Interviewer: What is the target here, and what is trying to bind it?

Designer: The target is uL18, a protein of the large ribosomal subunit, from the bacterial order Silvanigrellales; the sequence may be just one domain of it. In bacteria, uL18 is known for binding 5S ribosomal RNA. The binder is a nanobody, a single antibody domain that makes contact mainly through three loops, CDR1, CDR2 and CDR3.

Interviewer: Here are the two sequences, each numbered straight along its chain.

Target: MYRLINRKRIRQLRKMRFWRRRSSDLTKPRLCIFKSNRHIQAQVIDDVKGIVVACASSIEADMKSTGLRGKTMALKVGSLVAERAKNAGVSSVVFDRNGFTYHGRVQVLADSAREAGLQF

Starting nanobody: QVQLVESGGRLVQTGGSLRLSCAASGDTSSNHAMGWFRQAPGKEREFVAAILWKRGSAYYADSVAGRFTISRDNAKNTVALQMNSLKPEDTAIYYCAALIYYRGGSFTVYWGQGTQVTVSS

A model of the two together, with the target as the first chain:
């Protein structure tokens, strides 16, 4: 109980630190991470317009059919969201870890998105 | 389109070392990442290591972290796996894999034929 409660509180504090540090220039979209034990998703969000301009998720049918999991799925999700963002005219973003630590699948996804040419 | 050829698998003793190599040929211009998977008899194919092609960042399964090192040579289109401190649990067919990314969001995973690694006790 205490460990689980502390993890949720720590993540909320990280999310708040991100928003305090975000520059006043919101015209640069953010690459935001969503994950659970089984799945990972990335969204590129235009905060000025309030829209998602690109998204990729391990739950998409084409992604599920690959049988990939863990870090290899994160590689695939990262490359895909980066290509979709570029196709929508977005090449530069701010990385929003959404309160998750920068390691494991989150790091793999970010590195893969950079490999595909998304700048952040 | 892309063909992968592994080499270097053989019999080694527990605690030994072995280096696997994989050569990629064909249309490799859109290579995003390369890596290694392995399959032991009666088990599912499992991730071992991967490396991003341009950036060179490397990732490992927990079971091999600290013992295995993946590297690449962009000029030769090769990826290598240095395996140290080998254990009987590392016995498997090792497959080279390449993630080739195509414009429009499609991509393909190419697989090699596999190379047998056997670690005796």
């Amino acid at each position: 109980m205490y460990r689980l409660i502390n993890r949720k509180r720590i993540r909320q504090l990280r999310k708040m630190r991100f928003w305090r540090r975000r520059s006043s220039d919101l015209t640069k979209p953010r690459l935001c991470i969503f994950k659970s034990n089984r799945h990972i998703q990335a969204q590129v969000i235009d905060d000025v317009k309030g829209i998602v301009v690109a998204c990729a998720s391990s739950i998409e049918a084409d992604m599920k059919s690959t049988g990939l999991r863990g870090k290899t799925m994160a590689l695939k999700v990262g490359s895909l969201v980066a290509e979709r963002a570029k196709n929508a005219g977005v090449s530069s973003v701010v990385f929003d870890r959404n309160g998750f630590t920068y390691h494991g699948r989150v790091q793999v996804l970010a590195d893969s998105a950079r490999e595909a040419g998304l700048q952040f | 389109q892309v063909q992968l050829v592994e080499s270097g698998g053989r019999l080694v003793q527990t605690g030994g070392s072995l280096r696997l190599s994989c050569a990629a040929s064909g249309d490799t211009s859109s290579n995003h990442a390369m890596g290694w998977f392995r399959q032991a008899p009666g088990k599912e194919r499992e991730f071992v290591a991967a490396i991003l092609w341009k950036r060179g960042s490397a990732y490992y399964a927990d079971s091999v972290a600290g013992r295995f090192t993946i590297s690449r040579d962009n000029a030769k289109n090769t990826v290598a796996l240095q395996m140290n401190s080998l254990k009987p649990e590392d016995t498997a067919i090792y497959y080279c894999a390449a993630l080739i990314y195509y414009r429009g969001g499609s991509f393909t995973v190419y697989w090699g034929q596999g190379t047998q690694v056997t670690v005796s006790s």

Interviewer: Where on the target does the nanobody sit, and how is it held?

Designer: It sits on two helical stretches of the target, one running from about Asp62 to Asn87 with a short loop at Leu68 and Arg69, the other from Val108 to Ala116. The surface mixes greasy spots such as Leu75 with charges of both signs. In the starting model, binder Leu52 lies against target Leu75 and Asp111, while binder His32 hydrogen-bonds to target Ser112. Binder Trp53, Lys54 and Arg55 all reach target Glu115, and binder Glu44 forms a salt bridge with target Arg69.

Interviewer: How far should a reader trust all this?

Designer: The structures are modelled, and every verdict on binding is computed from how a structure predictor rates the interface; nothing is measured. "The parent sequence" means the best design so far, and a mutant replaces it only if it is predicted to bind better.

Interviewer: The first mutant carries N31I in CDR1, with Y101L and G104D in CDR3. How does it bind compared with the parent sequence?

Designer: It is predicted to bind more tightly, so all three changes carry forward. Binder Tyr101 rests on target Glu83; Leu101 keeps that contact and adds target Ser79. Asp104 gains only a glancing touch on target Asn87, and residue 31 has no steady contact before or after. The smaller, greasy leucine may settle more closely on the helix, but the three changes come together and can't be ranked.

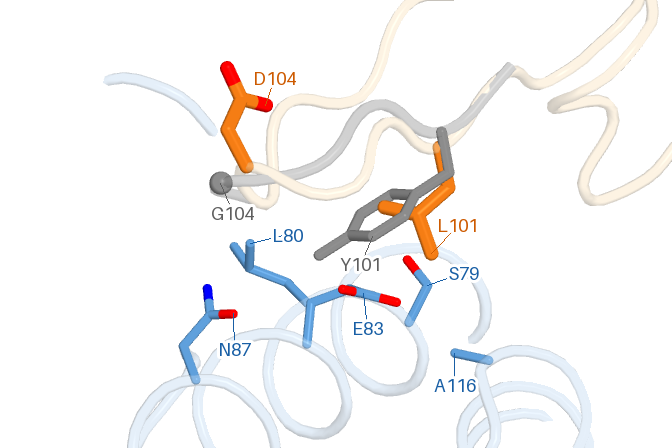
Y101L and G104D near target Ser79, Leu80, Glu83, Asn87 and Ala116, with the old side chains gray, the new ones orange and the target's residues blue. These views use one predicted model apiece and draw its polar contacts as dashes; the discussion ignores those that don't recur across predictions.

Interviewer: Next, A33F in CDR1 and L101Y in CDR3, which puts the original tyrosine back. Is binding better, or not?

Designer: Not better; it is predicted to be far worse, and the parent sequence stays. Binder Phe33 still lies on target Leu75, as Ala33 does. Tyr101 keeps target Glu83 but loses Ser79. The much larger side chain at 33 may be crowded there, though the pair doesn't show which change does the harm.

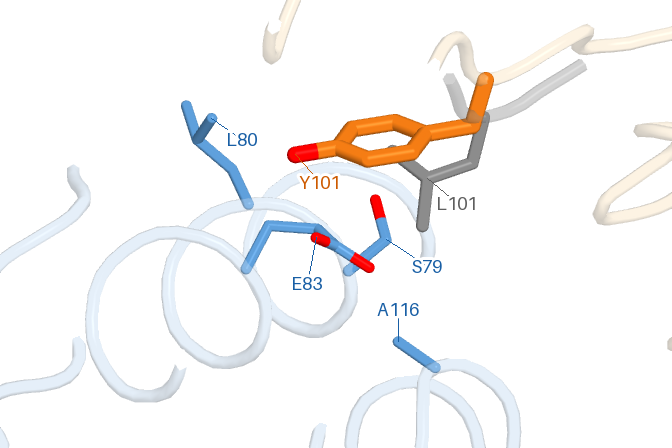
L101Y beside target Ser79, Leu80, Glu83 and Ala116.

Interviewer: Two CDR2 changes now, L52F and K54R. A tighter or a looser binder than the parent sequence?

Designer: Looser, by prediction, and it is set aside. Phe52 touches the same target residues as Leu52: Leu75, Asp111, Ser112 and Glu115. Arg54 gains a salt bridge with target Glu115 but gives up the lysine side chain's hydrogen bond to that residue's backbone. Nearby, binder Tyr59 drops its hydrogen bond to target Asp111 and shifts towards Lys71 and Leu75. The bulkier ring at 52 may help push Tyr59 away, so an added salt bridge doesn't guarantee a gain.

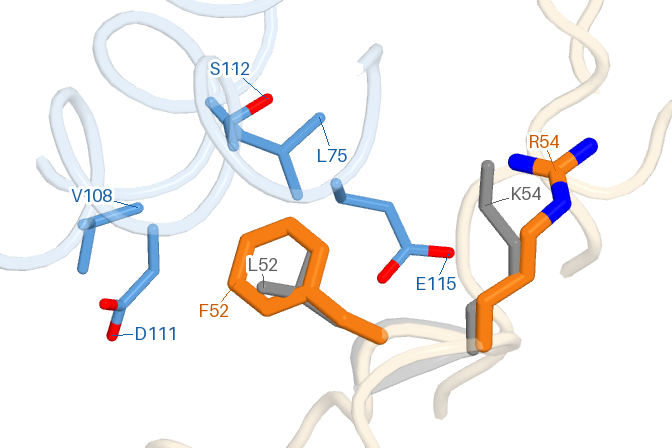
L52F and K54R with target Leu75, Val108, Asp111, Ser112 and Glu115.

Interviewer: What is the binding outcome of A33L in CDR1 with K54G in CDR2?

Designer: A large predicted reduction, so neither change is kept. In the parent sequence, Ala33 lies on target Leu75, and Lys54 holds target Glu115 through both its backbone and its side chain. The mutant has no reliable modelled placement, so its new contacts can't be read. Glycine has no side chain to replace lysine's hold, which may be part of the loss.

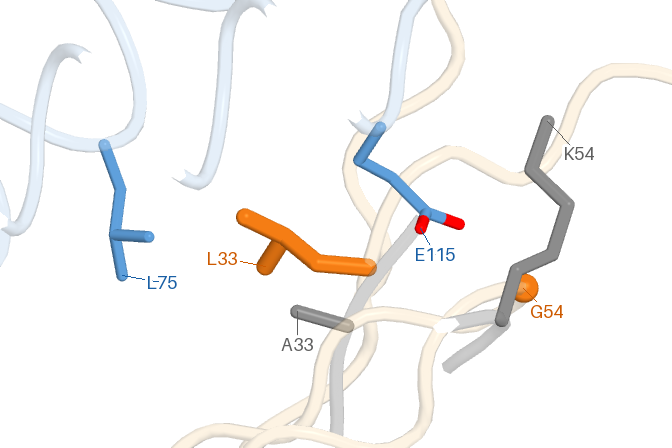
K54G and A33L near target Leu75 and Glu115.

Interviewer: Then L52Q and R55N, both in CDR2. How does that mutant bind against the parent sequence?

Designer: Far more weakly, according to the prediction, and the parent sequence is unchanged. Leu52 covers target Leu75 and its neighbours; Arg55 lies along target Arg114 and Glu115, with a backbone hydrogen bond to Glu115. The mutant's pose is too uncertain to show what replaces them. A polar glutamine is likely a poorer match for greasy Leu75.

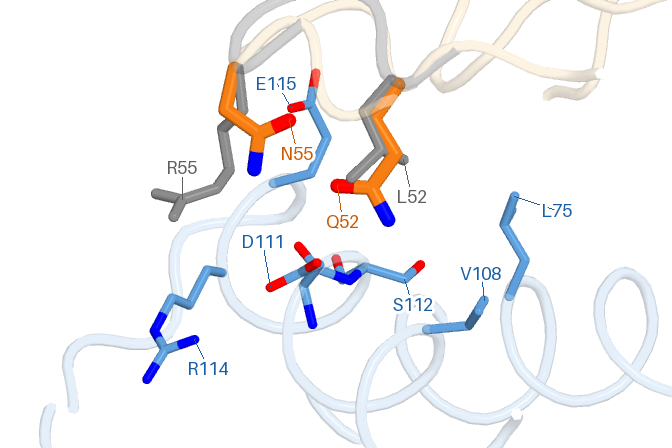
L52Q and R55N, laid onto the earlier design's pose, with target Leu75, Val108, Asp111, Ser112, Arg114 and Glu115.

Interviewer: Now three aromatic changes: R55Y and Y59W in CDR2, F107Y in CDR3. Is binding better after them, or not?

Designer: It's worse, and by a wide margin in the prediction; none is carried forward. Tyr55 looks good locally, keeping target Arg114 and Glu115 and adding a hydrogen bond to Arg114. Tyr107 adds target Thr66 to its contact with Lys76. But Trp59 leaves target Asp111, losing the hydrogen bond Tyr59 makes there, and binder Phe37 and Phe47 come off target Thr72. The larger tryptophan may shift the whole binder, though three changes at once leave that open.

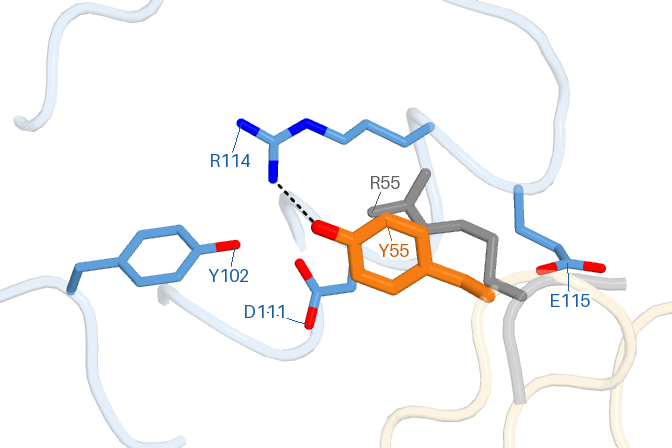
R55Y with target Tyr102, Asp111, Arg114 and Glu115.

Interviewer: L52R and W53K put two positive charges into CDR2. Tighter or looser than the parent sequence?

Designer: Looser, and the predicted drop is large, so the parent sequence stands. Leu52 makes the broad contact around target Leu75, and Trp53 gives a backbone hydrogen bond to target Glu115. No trustworthy pose emerges for the mutant. Acidic Asp111 and Glu115 might seem to welcome positive charge, but a charged side chain probably fits poorly against Leu75.

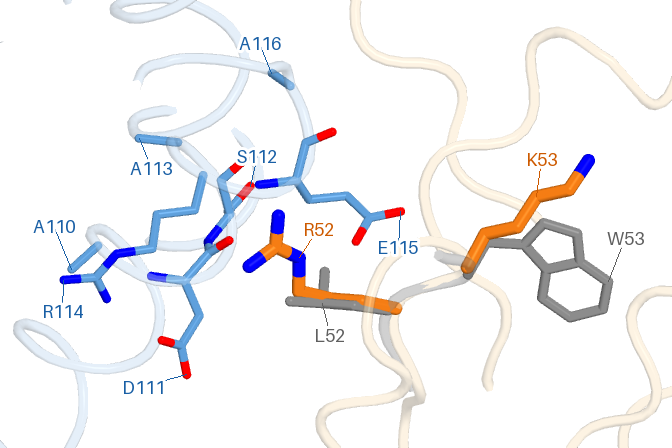
L52R and W53K, laid onto the earlier design's pose, with target residues Ala110 to Ala116.

Interviewer: What does H32G in CDR1 do together with G105R in CDR3?

Designer: It brings a large predicted reduction, and both changes are dropped. His32 touches target Ser79, Ser112, Glu115 and Ala116, and hydrogen-bonds to Ser112; Gly105 only brushes target Leu80 and Glu83. The model can't place the mutant with confidence. Glycine has no side chain to stand in for histidine, a likely cost, but the bulky arginine at 105 may share the blame.

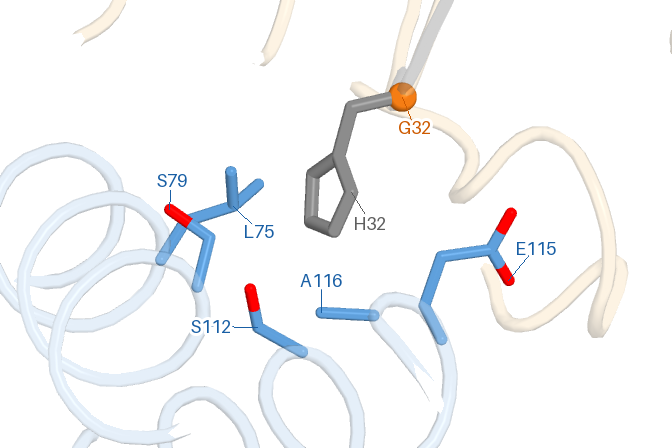
H32G, laid onto the earlier design's pose, with target Leu75, Ser79, Ser112, Glu115 and Ala116.

Interviewer: Back in CDR2, R55Q and Y59R. How does this mutant compare with the parent sequence?

Designer: It is predicted to bind much more weakly and isn't kept. Arg55 lies on target Arg114 and Glu115, while Tyr59 covers target Val108 and hydrogen-bonds to Asp111. The mutant's contacts can't be read from an unsure pose. Arginine at 59 could in principle pair with Asp111, but it gives up the aromatic ring that sits against Val108, which may matter more.

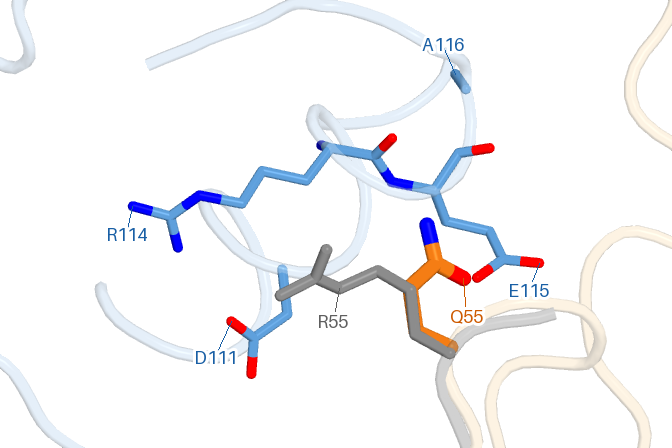
R55Q, laid onto the earlier design's pose, with target Asp111, Arg114, Glu115 and Ala116.

Interviewer: Three changes next: H32N in CDR1, A58T in CDR2 and F107I in CDR3. Is binding better, or not?

Designer: No, it is predicted to be worse, though not drastically, and the parent sequence remains. Asn32 hydrogen-bonds to target Ser79 but gives up Ser112, Glu115 and Ala116. Ile107 still rests on target Lys76, and residue 58 has no steady contact either way. The smaller asparagine likely covers less of the surface than histidine. Binder Tyr60 also loses its backbone hydrogen bond to target Lys71, so position 32 may not be the whole story.

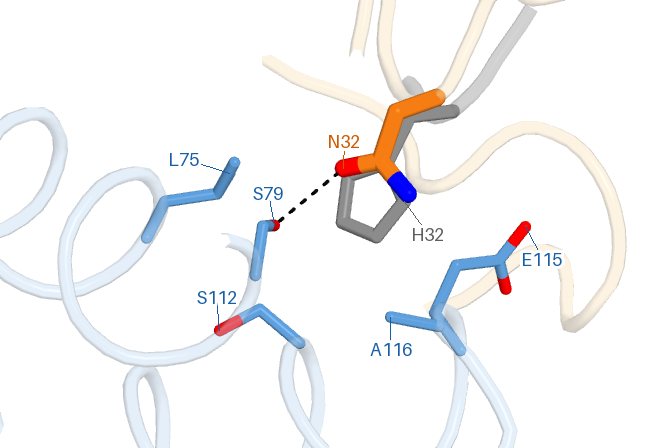
H32N with target Leu75, Ser79, Ser112, Glu115 and Ala116.

Interviewer: K54S in CDR2 comes with F107W in CDR3. Does that make a tighter or a looser binder?

Designer: Neither; predicted affinity is about the same, so the parent sequence stays. Ser54 keeps hydrogen bonds to target Glu115 but loses the lysine's packing there, and binder Trp53 drops its backbone hydrogen bond to the same residue. Trp107 spreads from target Lys76 onto Asp62, Met63 and Thr66. The larger ring's gain may offset the thinner hold on Glu115.

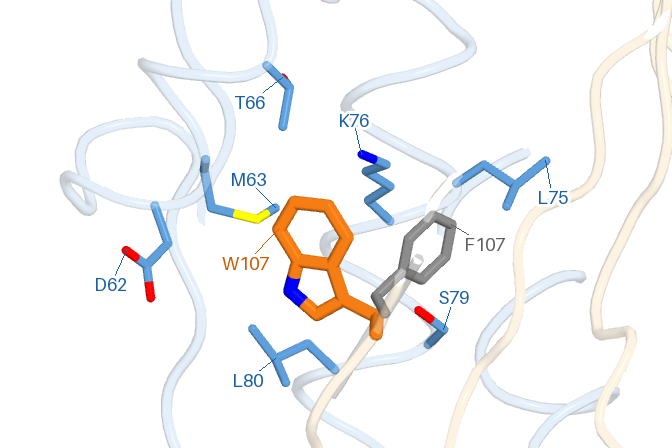
F107W with target Asp62, Met63, Thr66, Leu75, Lys76, Ser79 and Leu80.

Interviewer: What is the outcome of A33M in CDR1 with L52Y in CDR2?

Designer: Another reduction, a large one by prediction, and neither change carries forward. Ala33 and Leu52 both lie against target Leu75 in the parent sequence. The mutant's placement is unresolved, so the new contacts are unknown. Both replacements are bigger, and crowding is a reasonable guess.

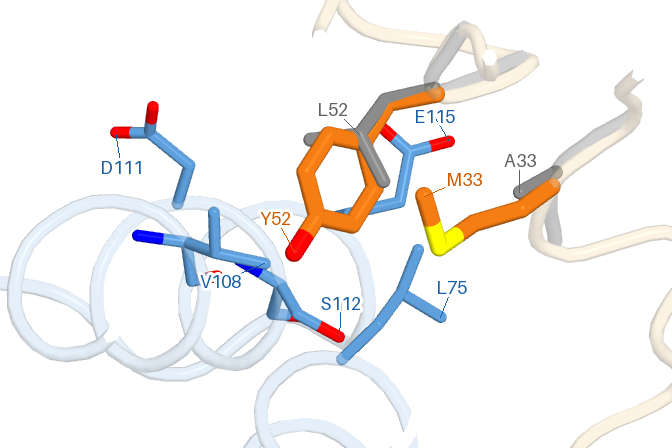
L52Y and A33M, laid onto the earlier design's pose, with target Leu75, Val108, Asp111, Ser112 and Glu115.

Interviewer: Now two small polar changes, S57N in CDR2 and S106T in CDR3. How does the mutant bind relative to the parent sequence?

Designer: More tightly, by prediction, and both changes join the parent sequence. The contacts don't explain it: Asn57 grazes target Asp111 just as Ser57 does, and residue 106 has no steady contact before or after.

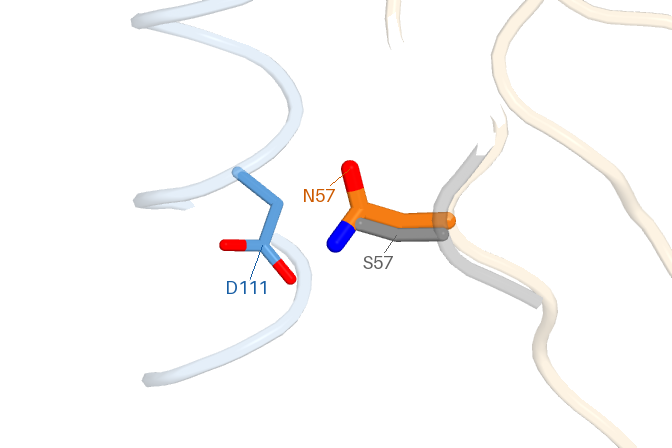
S57N beside target Asp111.

Interviewer: R103K and V109D both fall in CDR3. Is binding better after them, or not?

Designer: Better, yes, in the prediction, and both are carried forward. Asp109 forms a salt bridge with target Lys76, where Val109 has no steady contact; opposite charges make that a plausible source of the gain. Lys103 makes a backbone hydrogen bond to target Asn87, although its positive charge lies near target Lys86. Elsewhere, binder Gly105 gains a backbone hydrogen bond to target Arg84, and Leu99 now rests on Lys76. The two changes aren't separated.

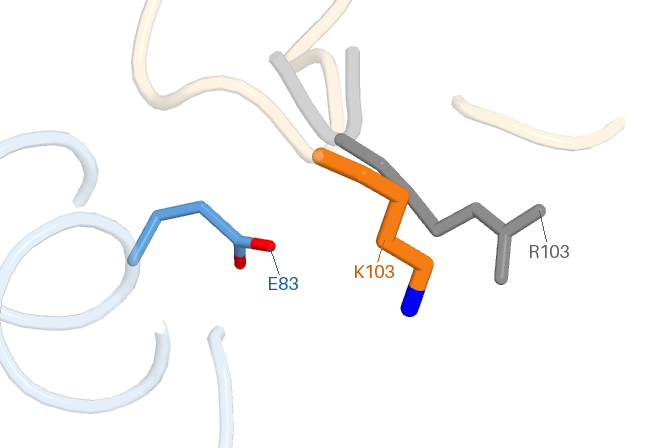
R103K near target Glu83.

Interviewer: L52F returns, this time with G105R in CDR3. Tighter or looser than the parent sequence?

Designer: Looser, with a large predicted loss, so the parent sequence holds. Phe52 again keeps every contact of Leu52. Arg105 touches target Leu80, Glu83 and Arg84 but loses glycine's backbone hydrogen bond to Arg84, and binder Phe107 lets go of Asp62 and Thr66. Placing one positive charge beside another, at Arg84, is a likely penalty, though L52F may contribute.

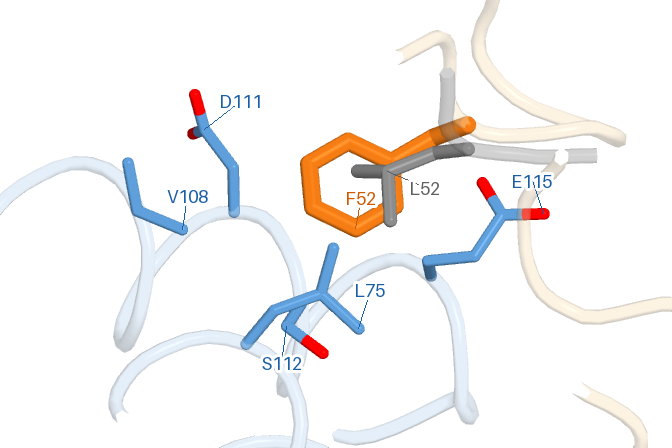
L52F with target Leu75, Val108, Asp111, Ser112 and Glu115.

Interviewer: And L99Y with F107G, both in CDR3: what is the binding outcome?

Designer: No meaningful shift is predicted, so the parent sequence is kept. Tyr99 extends from target Lys76 to Leu75 and Ser79, with a hydrogen bond to Ser79. Gly107 gives up nearly all that Phe107 covers, namely Asp62, Met63, Thr66 and Lys76, and only grazes Leu80. The larger polar ring at 99 may make up for the one removed at 107.

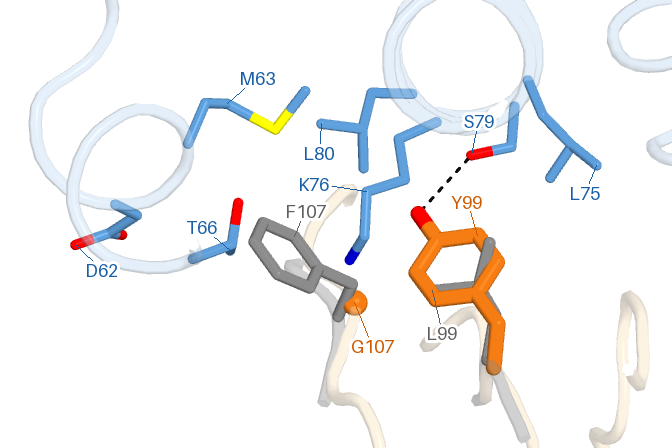
L99Y and F107G with target Asp62, Met63, Thr66, Leu75, Lys76, Ser79 and Leu80.

Interviewer: Which design ends up best?

Designer: The one holding N31I, Y101L, G104D, S57N, S106T, R103K and V109D. It is predicted to bind far better than the starting nanobody, and its modelled interface is a confident one.

Final nanobody: QVQLVESGGRLVQTGGSLRLSCAASGDTSSIHAMGWFRQAPGKEREFVAAILWKRGNAYYADSVAGRFTISRDNAKNTVALQMNSLKPEDTAIYYCAALILYKDGTFTDYWGQGTQVTVSS

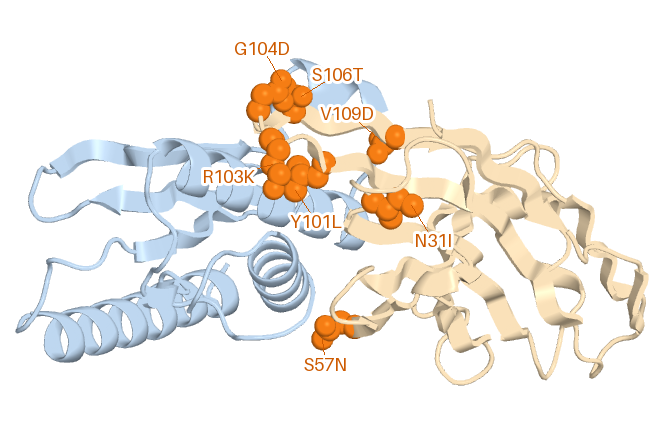
The whole final complex, with the target pale blue, the binder pale orange and the side chains that differ from the start shown as orange spheres.

Interviewer: So what does this target want from a binder?

Designer: The predictions favor a compact, greasy centre over target Leu75: alanine at binder 33 and leucine at 52. Every larger side chain tried at 33 sits in a much weaker mutant, and no replacement at 52, whether aromatic, polar or charged, comes with a gain. Those changes always had partners, so the pattern is suggestive, not proof.

Around that centre, the predictions favor histidine at 32, near target Ser79 and Ser112, and tyrosine at 59, which pairs a ring against Val108 with a hydrogen bond to Asp111. They also favor arginine at 55, despite target Arg114 close by. At 54, lysine holds Glu115 well; serine is tolerated alongside F107W, while arginine and glycine appear only in weaker mutants.

In CDR3, leucine at 101 suits the patch by Ser79 and Glu83, and an acid at 109 can pair with Lys76, though both arrived in company. Position 107 looks more forgiving: phenylalanine covers a broad area, but tryptophan or even glycine can hold level with the right partner. Glycine at 105 is the safer choice, since arginine there appears only in much weaker mutants and sits close to Arg84.

The things to avoid are bulk at 33, polar or charged side chains at 52, and extra positive charge near Arg84. A new contact seen in isolation is weak evidence too: several weaker mutants gain one while losing others nearby.